A methionine on one of the target's helices lay at the centre of this binding site, beside a tyrosine and near a phenylalanine from a neighbouring loop. The target was an ankyrin repeat domain-containing protein from Pirellulaceae, possibly a single domain of it, and the binder was a 91-residue helical minibinder. Nothing was measured: all structures and outcomes here came from computational prediction.

Target sequence: MLVLVALVGGVLTAWRHWVFWPAQQERLGELILVSFPKPQMVDEIETMVRHNPALMNQQGLMTWAAMYGSSEFCEDLLDAGCDPNESS

Starting binder: SAERIEEILREVERELGPEERAEAEARAKRPLSPLGVRLLRRWRAQGLSVEEMAEVHMERLGVPPERRAEERPRHRFVVEIGLVQVEALEA

Structure prediction before any mutation:
């Protein structure tokens, strides 16, 4: 019993780390490329990132937040340590 | 100024269509964040043209090089609207 629980937990952790998070990162990278996001899309992106702070390292997120995001979201990124002068 | 924004919106409608004009108008009504103001002022101080600002914007966002020619007009309009908003704050 304990061995099976540990194996299942290990598989779920590996799936989260190697499958779920990379897919979320790739999805965010596509969403921020939309040039005229509707207010609903802006809210969805901000909510997605707030619920999943690992996404805050996404290339271009700080630039996206500056140009399209709310002032509150920009503050959240700065408080998390994101660089407002990000250069690639 | 309001006249500049309307001029830009007419160009958006002509080049991209009425749906994109509506989206650009909604964007123009949202205040540009303080970081957006700072970013555009920095690009302007560097002497970048609006077209060069659009290129830098796309590069920072991560727009693939093969998509940039197609996406350039859209991001140029975003920059133009943002610059009008910056100028309004400086007035």
């Amino acid at each position: 019993m304990l061995v099976l629980v540990a194996l299942v937990g290990g598989v779920l952790t590996a799936w989260r780390h190697w499958v779920f998070w990379p897919a979320q990162q790739e999805r965010l990278g596509e969403l921020i490329l939309v040039s005229f996001p509707k207010p609903q899309m802006v809210d969805e992106i901000e909510t997605m990132v707030r619920h999943n702070p690992a996404l805050m390292n996404q290339q271009g997120l700080m630039t996206w937040a500056a140009m399209y995001g709310s002032s509150e979201f920009c503050e959240d990124l700065l408080d998390a340590g994101c660089d407002p002068n990000e250069s690639s | 100024s309001a006249e500049r924004i309307e001029e830009i919106l007419r160009e958006v409608e002509r080049e991209l269509g009425p749906e994109e004009r509506a989206e650009a108008e909604a964007r123009a009504k949202r205040p540009l964040s303080p970081l957006g103001v700072r970013l555009l002022r920095r690009w302007r101080a560097q002497g970048l043209s609006v077209e060069e600002m659009a290129e830098v914007h796309m590069e920072r966002l991560g727009v693939p090089p093969e998509r940039r020619a197609e996406e350039r007009p859209r991001h140029r309009f975003v920059v133009e609207i943002g610059l009008v908003q910056v100028e309004a704050l400086e007035a």

The starting design served as the current lead, and its first mutation was L32A. Leu32, in a binder loop, had packed against the target's Met67. The design scored far below the lead. Alanine only grazed the target's Ser71, and the binder's His75 lost its contact with target Ser35, although binder Phe77 reached target Phe36. The short side chain probably left the greasy methionine poorly covered.

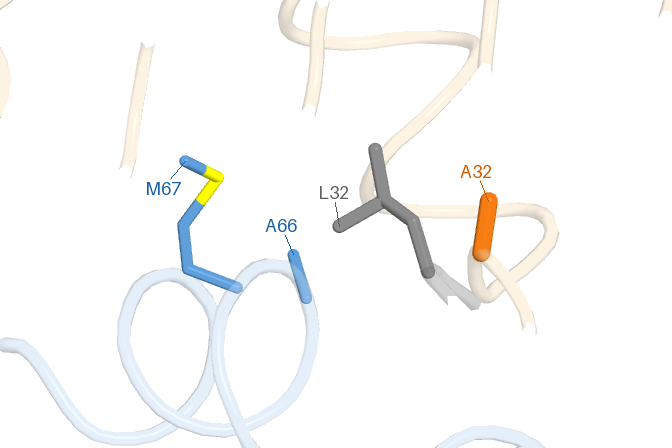
L32A beside target Ala66 and Met67, with the old side chain gray, the new one orange and target residues blue. Only one of the repeated predictions is pictured each time, with dashes for its possible hydrogen bonds; the discussion ignores those that don't recur across predictions.

G36Q added a side chain in binder helix 3, where Gly36 had just brushed the target's Ala66. The predicted loss was large. Glutamine packed on target Ala66 and Met67 and hydrogen-bonded to the Met67 backbone, but the binder's Leu32 and Leu40 both came away from that methionine. Glycine likely allowed a close approach that the longer side chain obstructed.

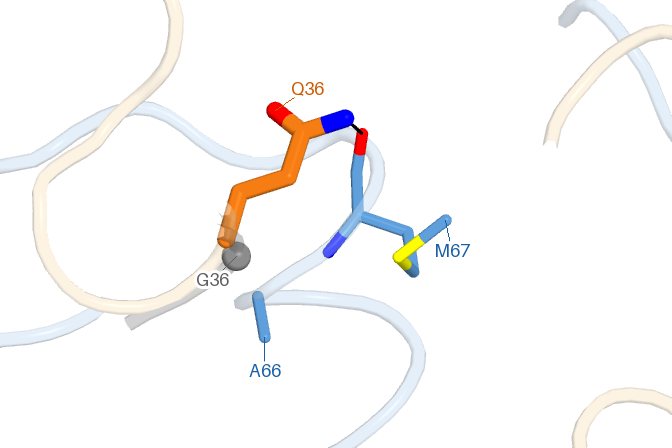
G36Q with target Ala66 and Met67.

R38Q replaced an arginine of the same helix that had no steady contact with the target. The calculation found little difference. Glutamine made no lasting contact either, suggesting that this position lay outside the working interface.

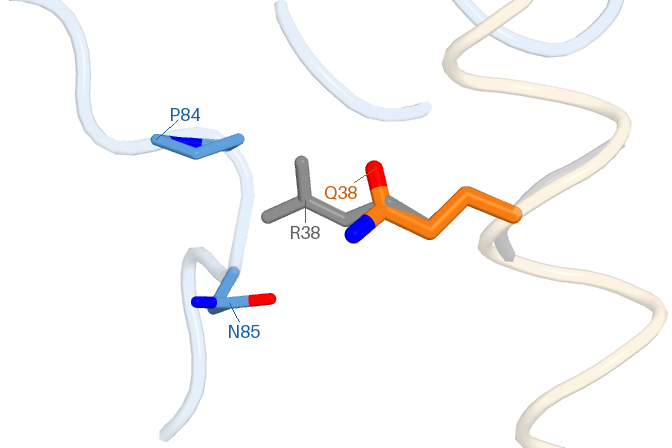
R38Q with target Pro84 and Asn85.

In binder helix 2, R27Y exchanged an arginine that had hydrogen-bonded to the backbone of target Met67. This design outperformed the starting one in silico and became the current lead. Tyrosine kept that bond and also packed against the target's Phe36 and Tyr68, while binder Arg30 gained a hydrogen bond to the backbone of target Pro37. Adding nonpolar surface against the aromatic pair was a plausible source of the gain.

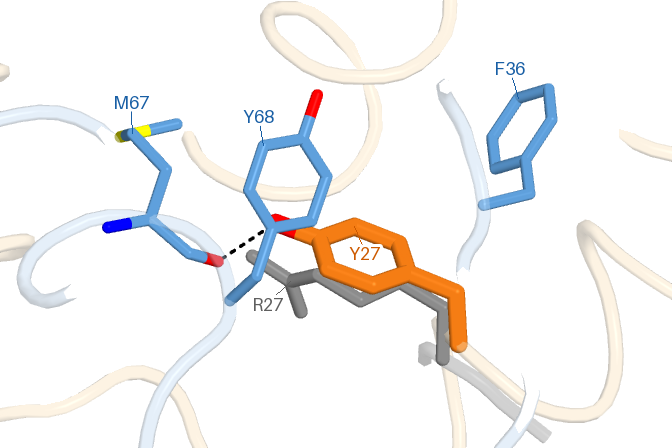
R27Y with target Phe36, Met67 and Tyr68.

With Tyr27 carried forward, L39F enlarged a helix 3 leucine that had rested on target Met67. It scored about level with the lead, which was kept. Phenylalanine packed on target Ala66 and Pro84 instead, while the binder lost its Arg30 bond to Pro37 and its Leu35 contact with Cys74. The new packing may have offset what was given up.

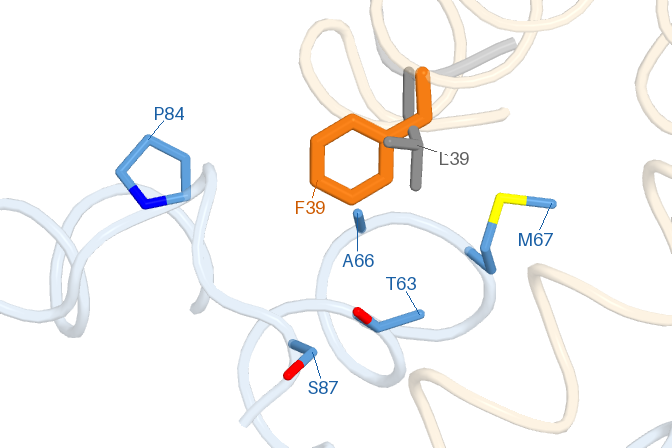
L39F with target Thr63, Ala66, Met67, Pro84 and Ser87.

E23P removed a helix 2 glutamate that had lain against the target's Lys38. The predicted effect was negligible. Proline only skimmed target Phe36, so the lysine contact apparently contributed little, despite the complementary charges.

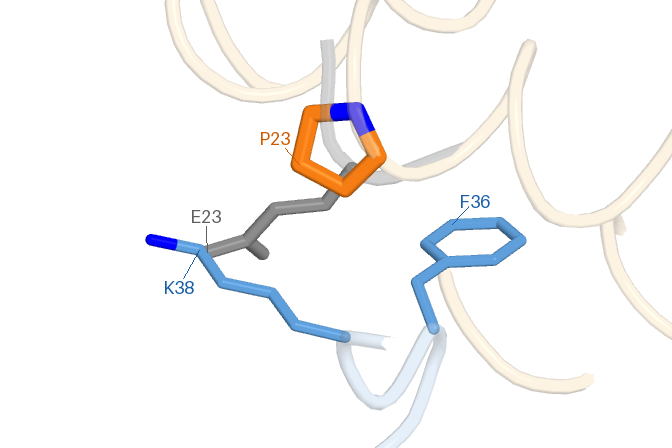
E23P with target Phe36 and Lys38.

L35F put a ring in helix 3, where leucine had packed on the target's Ala66 and Cys74. The calculation had no clear preference. Phenylalanine kept those partners and extended to target Glu75 and Leu78. There seemed to be room for either hydrophobic residue, but touching more of the target brought no advantage by itself.

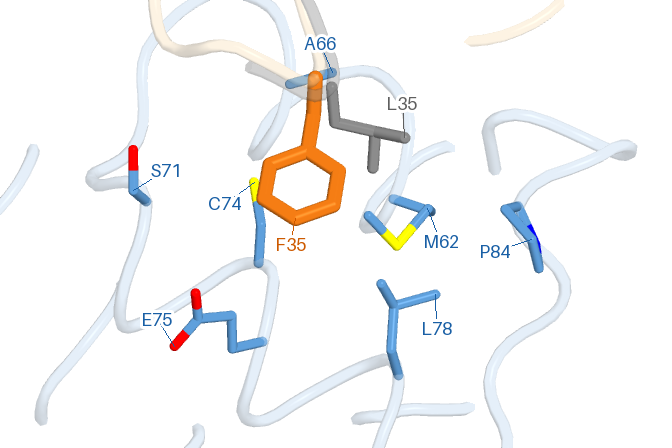
L35F with target Met62, Ala66, Ser71, Cys74, Glu75, Leu78 and Pro84.

Y27L returned to the binder tyrosine that packed on target Phe36 and Tyr68 and bonded to the Met67 backbone. The design scored on a par with the lead, and tyrosine stayed. Leucine retained only the Tyr68 contact, while the binder's Leu16, Arg74 and Phe77 met Phe36. Neither the ring nor the hydrogen bond therefore looked essential. What tyrosine and leucine shared, and arginine had lacked, was packing on Tyr68.

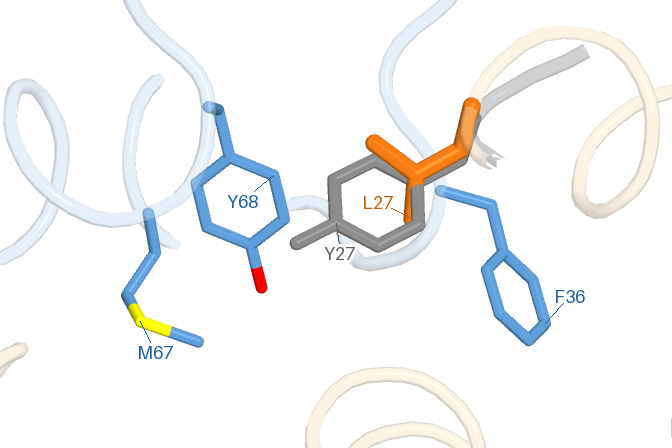
Y27L with target Phe36, Met67 and Tyr68.

G62E introduced a charge in the loop after binder helix 4, where glycine had lightly touched target Leu33 and Gln59. It underperformed in silico. Glutamate packed on Gln59, but binder His57 no longer packed on target Tyr68. Glycine can adopt backbone angles that are difficult for other residues, so the mutation may have strained the turn and shifted the helix.

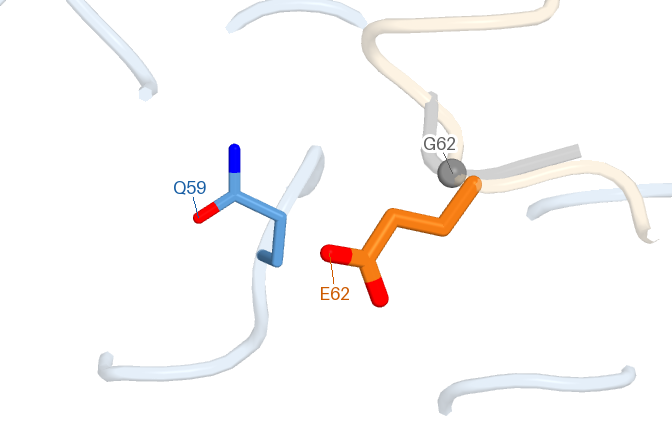
G62E with target Gln59.

Next door in helix 4, L61E replaced a leucine that had sat against the target's Thr63 and Trp64. The calculation disfavored it. Glutamate made only glancing contacts with these and nearby target residues, including Ile32, Leu33 and Tyr68, and binder His57 lost its hydrogen bond to Tyr68. Binder Phe77 and Ile81 reached target Phe36, yet this did not rescue the design. A carboxylate is costly to take out of water and probably suited this largely nonpolar pocket poorly.

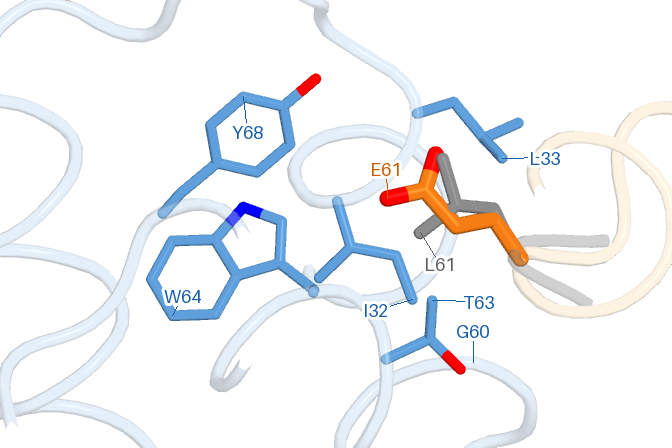
L61E with target Ile32, Leu33, Gly60, Thr63, Trp64 and Tyr68.

R67V changed a helix 5 arginine that had formed a salt bridge with target Glu30. Neither a gain nor a loss was predicted. Valine had no stable contact, so the bridge appeared dispensable, as ion pairs exposed to water often are.

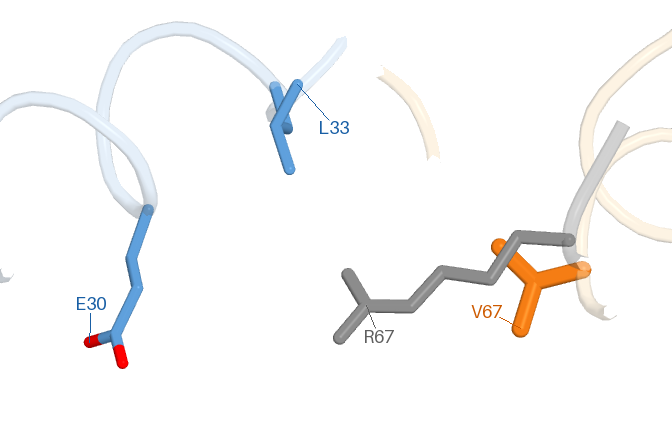
R67V with target Glu30 and Leu33.

R38I revisited the binder's Arg38, which in the current lead grazed target Pro84. The outcome was essentially unchanged. Isoleucine found no steady partner, though binder Arg60 gained a hydrogen bond to target Thr63. With charged, polar and hydrophobic residues all faring alike, position 38 seemed to matter little.

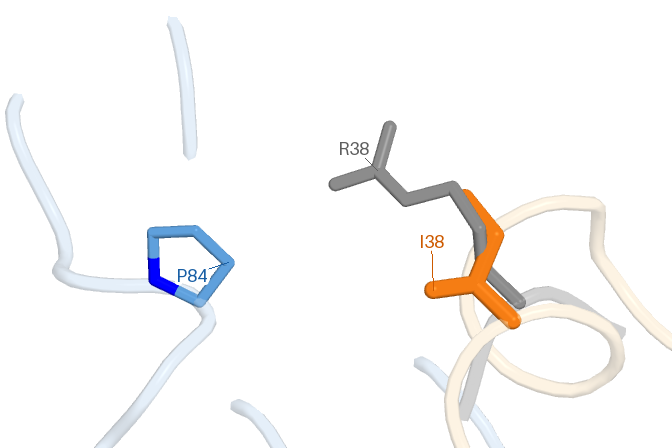
R38I with target Pro84.

In helix 5, R74Q altered an arginine that had leaned on the target's Ser35. The design was neither favored nor disfavored. Glutamine packed on the same serine, implying that the contact did not need a positive charge.

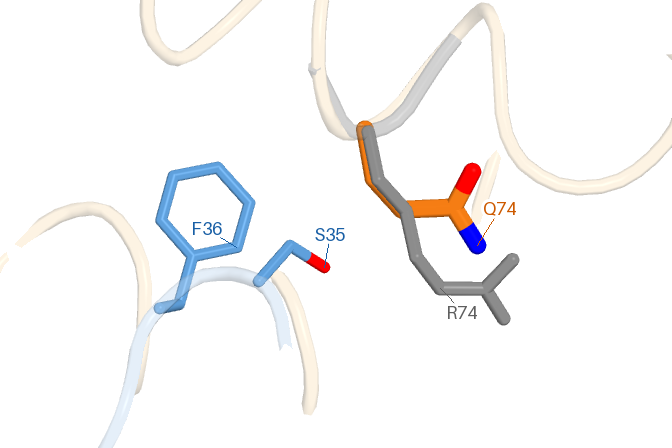
R74Q with target Ser35 and Phe36.

R30I replaced the binder loop arginine that had hydrogen-bonded to the backbone at target Pro37 and Tyr68. It scored much like the lead. Isoleucine made no persistent contact, so those bonds probably added little over what water could supply. This also argued against the Arg30 bond as the reason for the earlier gain with R27Y.

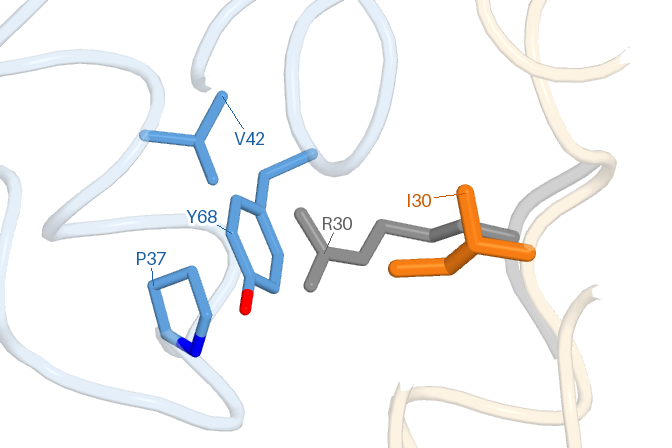
R30I with target Pro37, Val42 and Tyr68.

E59Q neutralized a helix 4 glutamate that had been in faint contact with target Gln59. The calculation showed no real change. The new residue hydrogen-bonded to that target glutamine through its own backbone, while binder Arg30 lost its bond to target Pro37. A backbone bond needs no particular side chain, which fitted the apparent indifference to charge here.

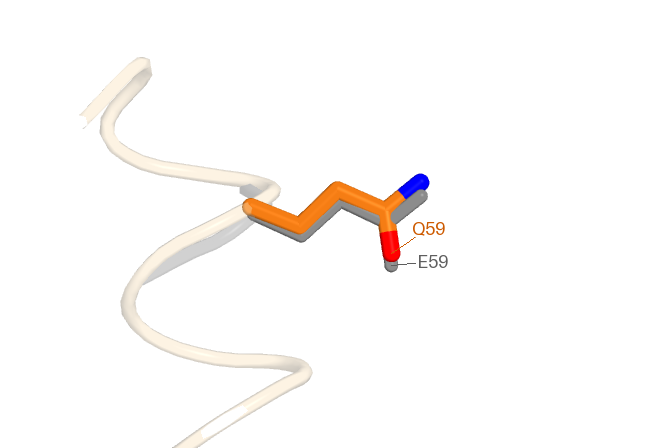
Close-up of E59Q, with no target residue near enough to be drawn.

H57F swapped a helix 4 histidine that had packed on target Met67 and Tyr68 and hydrogen-bonded to the tyrosine. The result was a predicted gain, and this design became the current lead. Phenylalanine gave up the hydrogen bond but packed on target Thr63, Met67 and Tyr68, and the binder's Phe77 and Ile81 settled on target Phe36. Those helix 5 contacts had also appeared in the disfavored L61E design, so they were unlikely to be the whole explanation. More probably, a fully nonpolar ring suited the methionine and tyrosine better than polar histidine did.

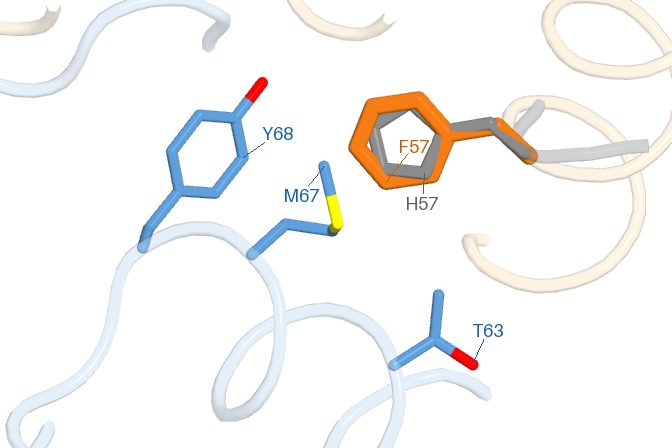
H57F with target Thr63, Met67 and Tyr68.

The best design overall thus carried R27Y and H57F. It scored far above the starting binder, and its interface was predicted with confidence.

Final binder: SAERIEEILREVERELGPEERAEAEAYAKRPLSPLGVRLLRRWRAQGLSVEEMAEVFMERLGVPPERRAEERPRHRFVVEIGLVQVEALEA

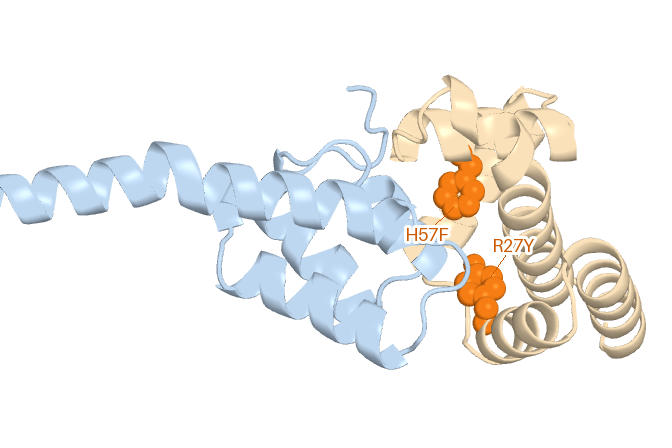
The final complex, with the target pale blue, the binder pale orange and the mutated side chains at positions 27 and 57 as orange spheres.

Taken together, the predictions favored close nonpolar packing around the target's Met67, Tyr68 and Phe36. On the binder, that meant leucine at 32 to cover Met67, phenylalanine at 57 against Met67 and Tyr68, tyrosine or leucine at 27 against Tyr68, and leucine at 61 beside Thr63 and Trp64. Glycine was preferred at binder positions 36 and 62, probably for a close approach and an easy turn, while 35 and 39 accepted either leucine or phenylalanine. Binder Leu40 also lay on Met67, and Phe77, Val78 and Ile81 on Phe36, but these were never varied.

The calculations disfavored shrinking binder Leu32, crowding position 36 with glutamine, and placing glutamate at 61 or 62. The polar side chains at binder positions 23, 30, 38, 59, 67 and 74 could each be replaced with little predicted effect. For this target, the modelled fit of hydrophobic side chains at the centre counted for more than salt bridges and hydrogen bonds at the rim.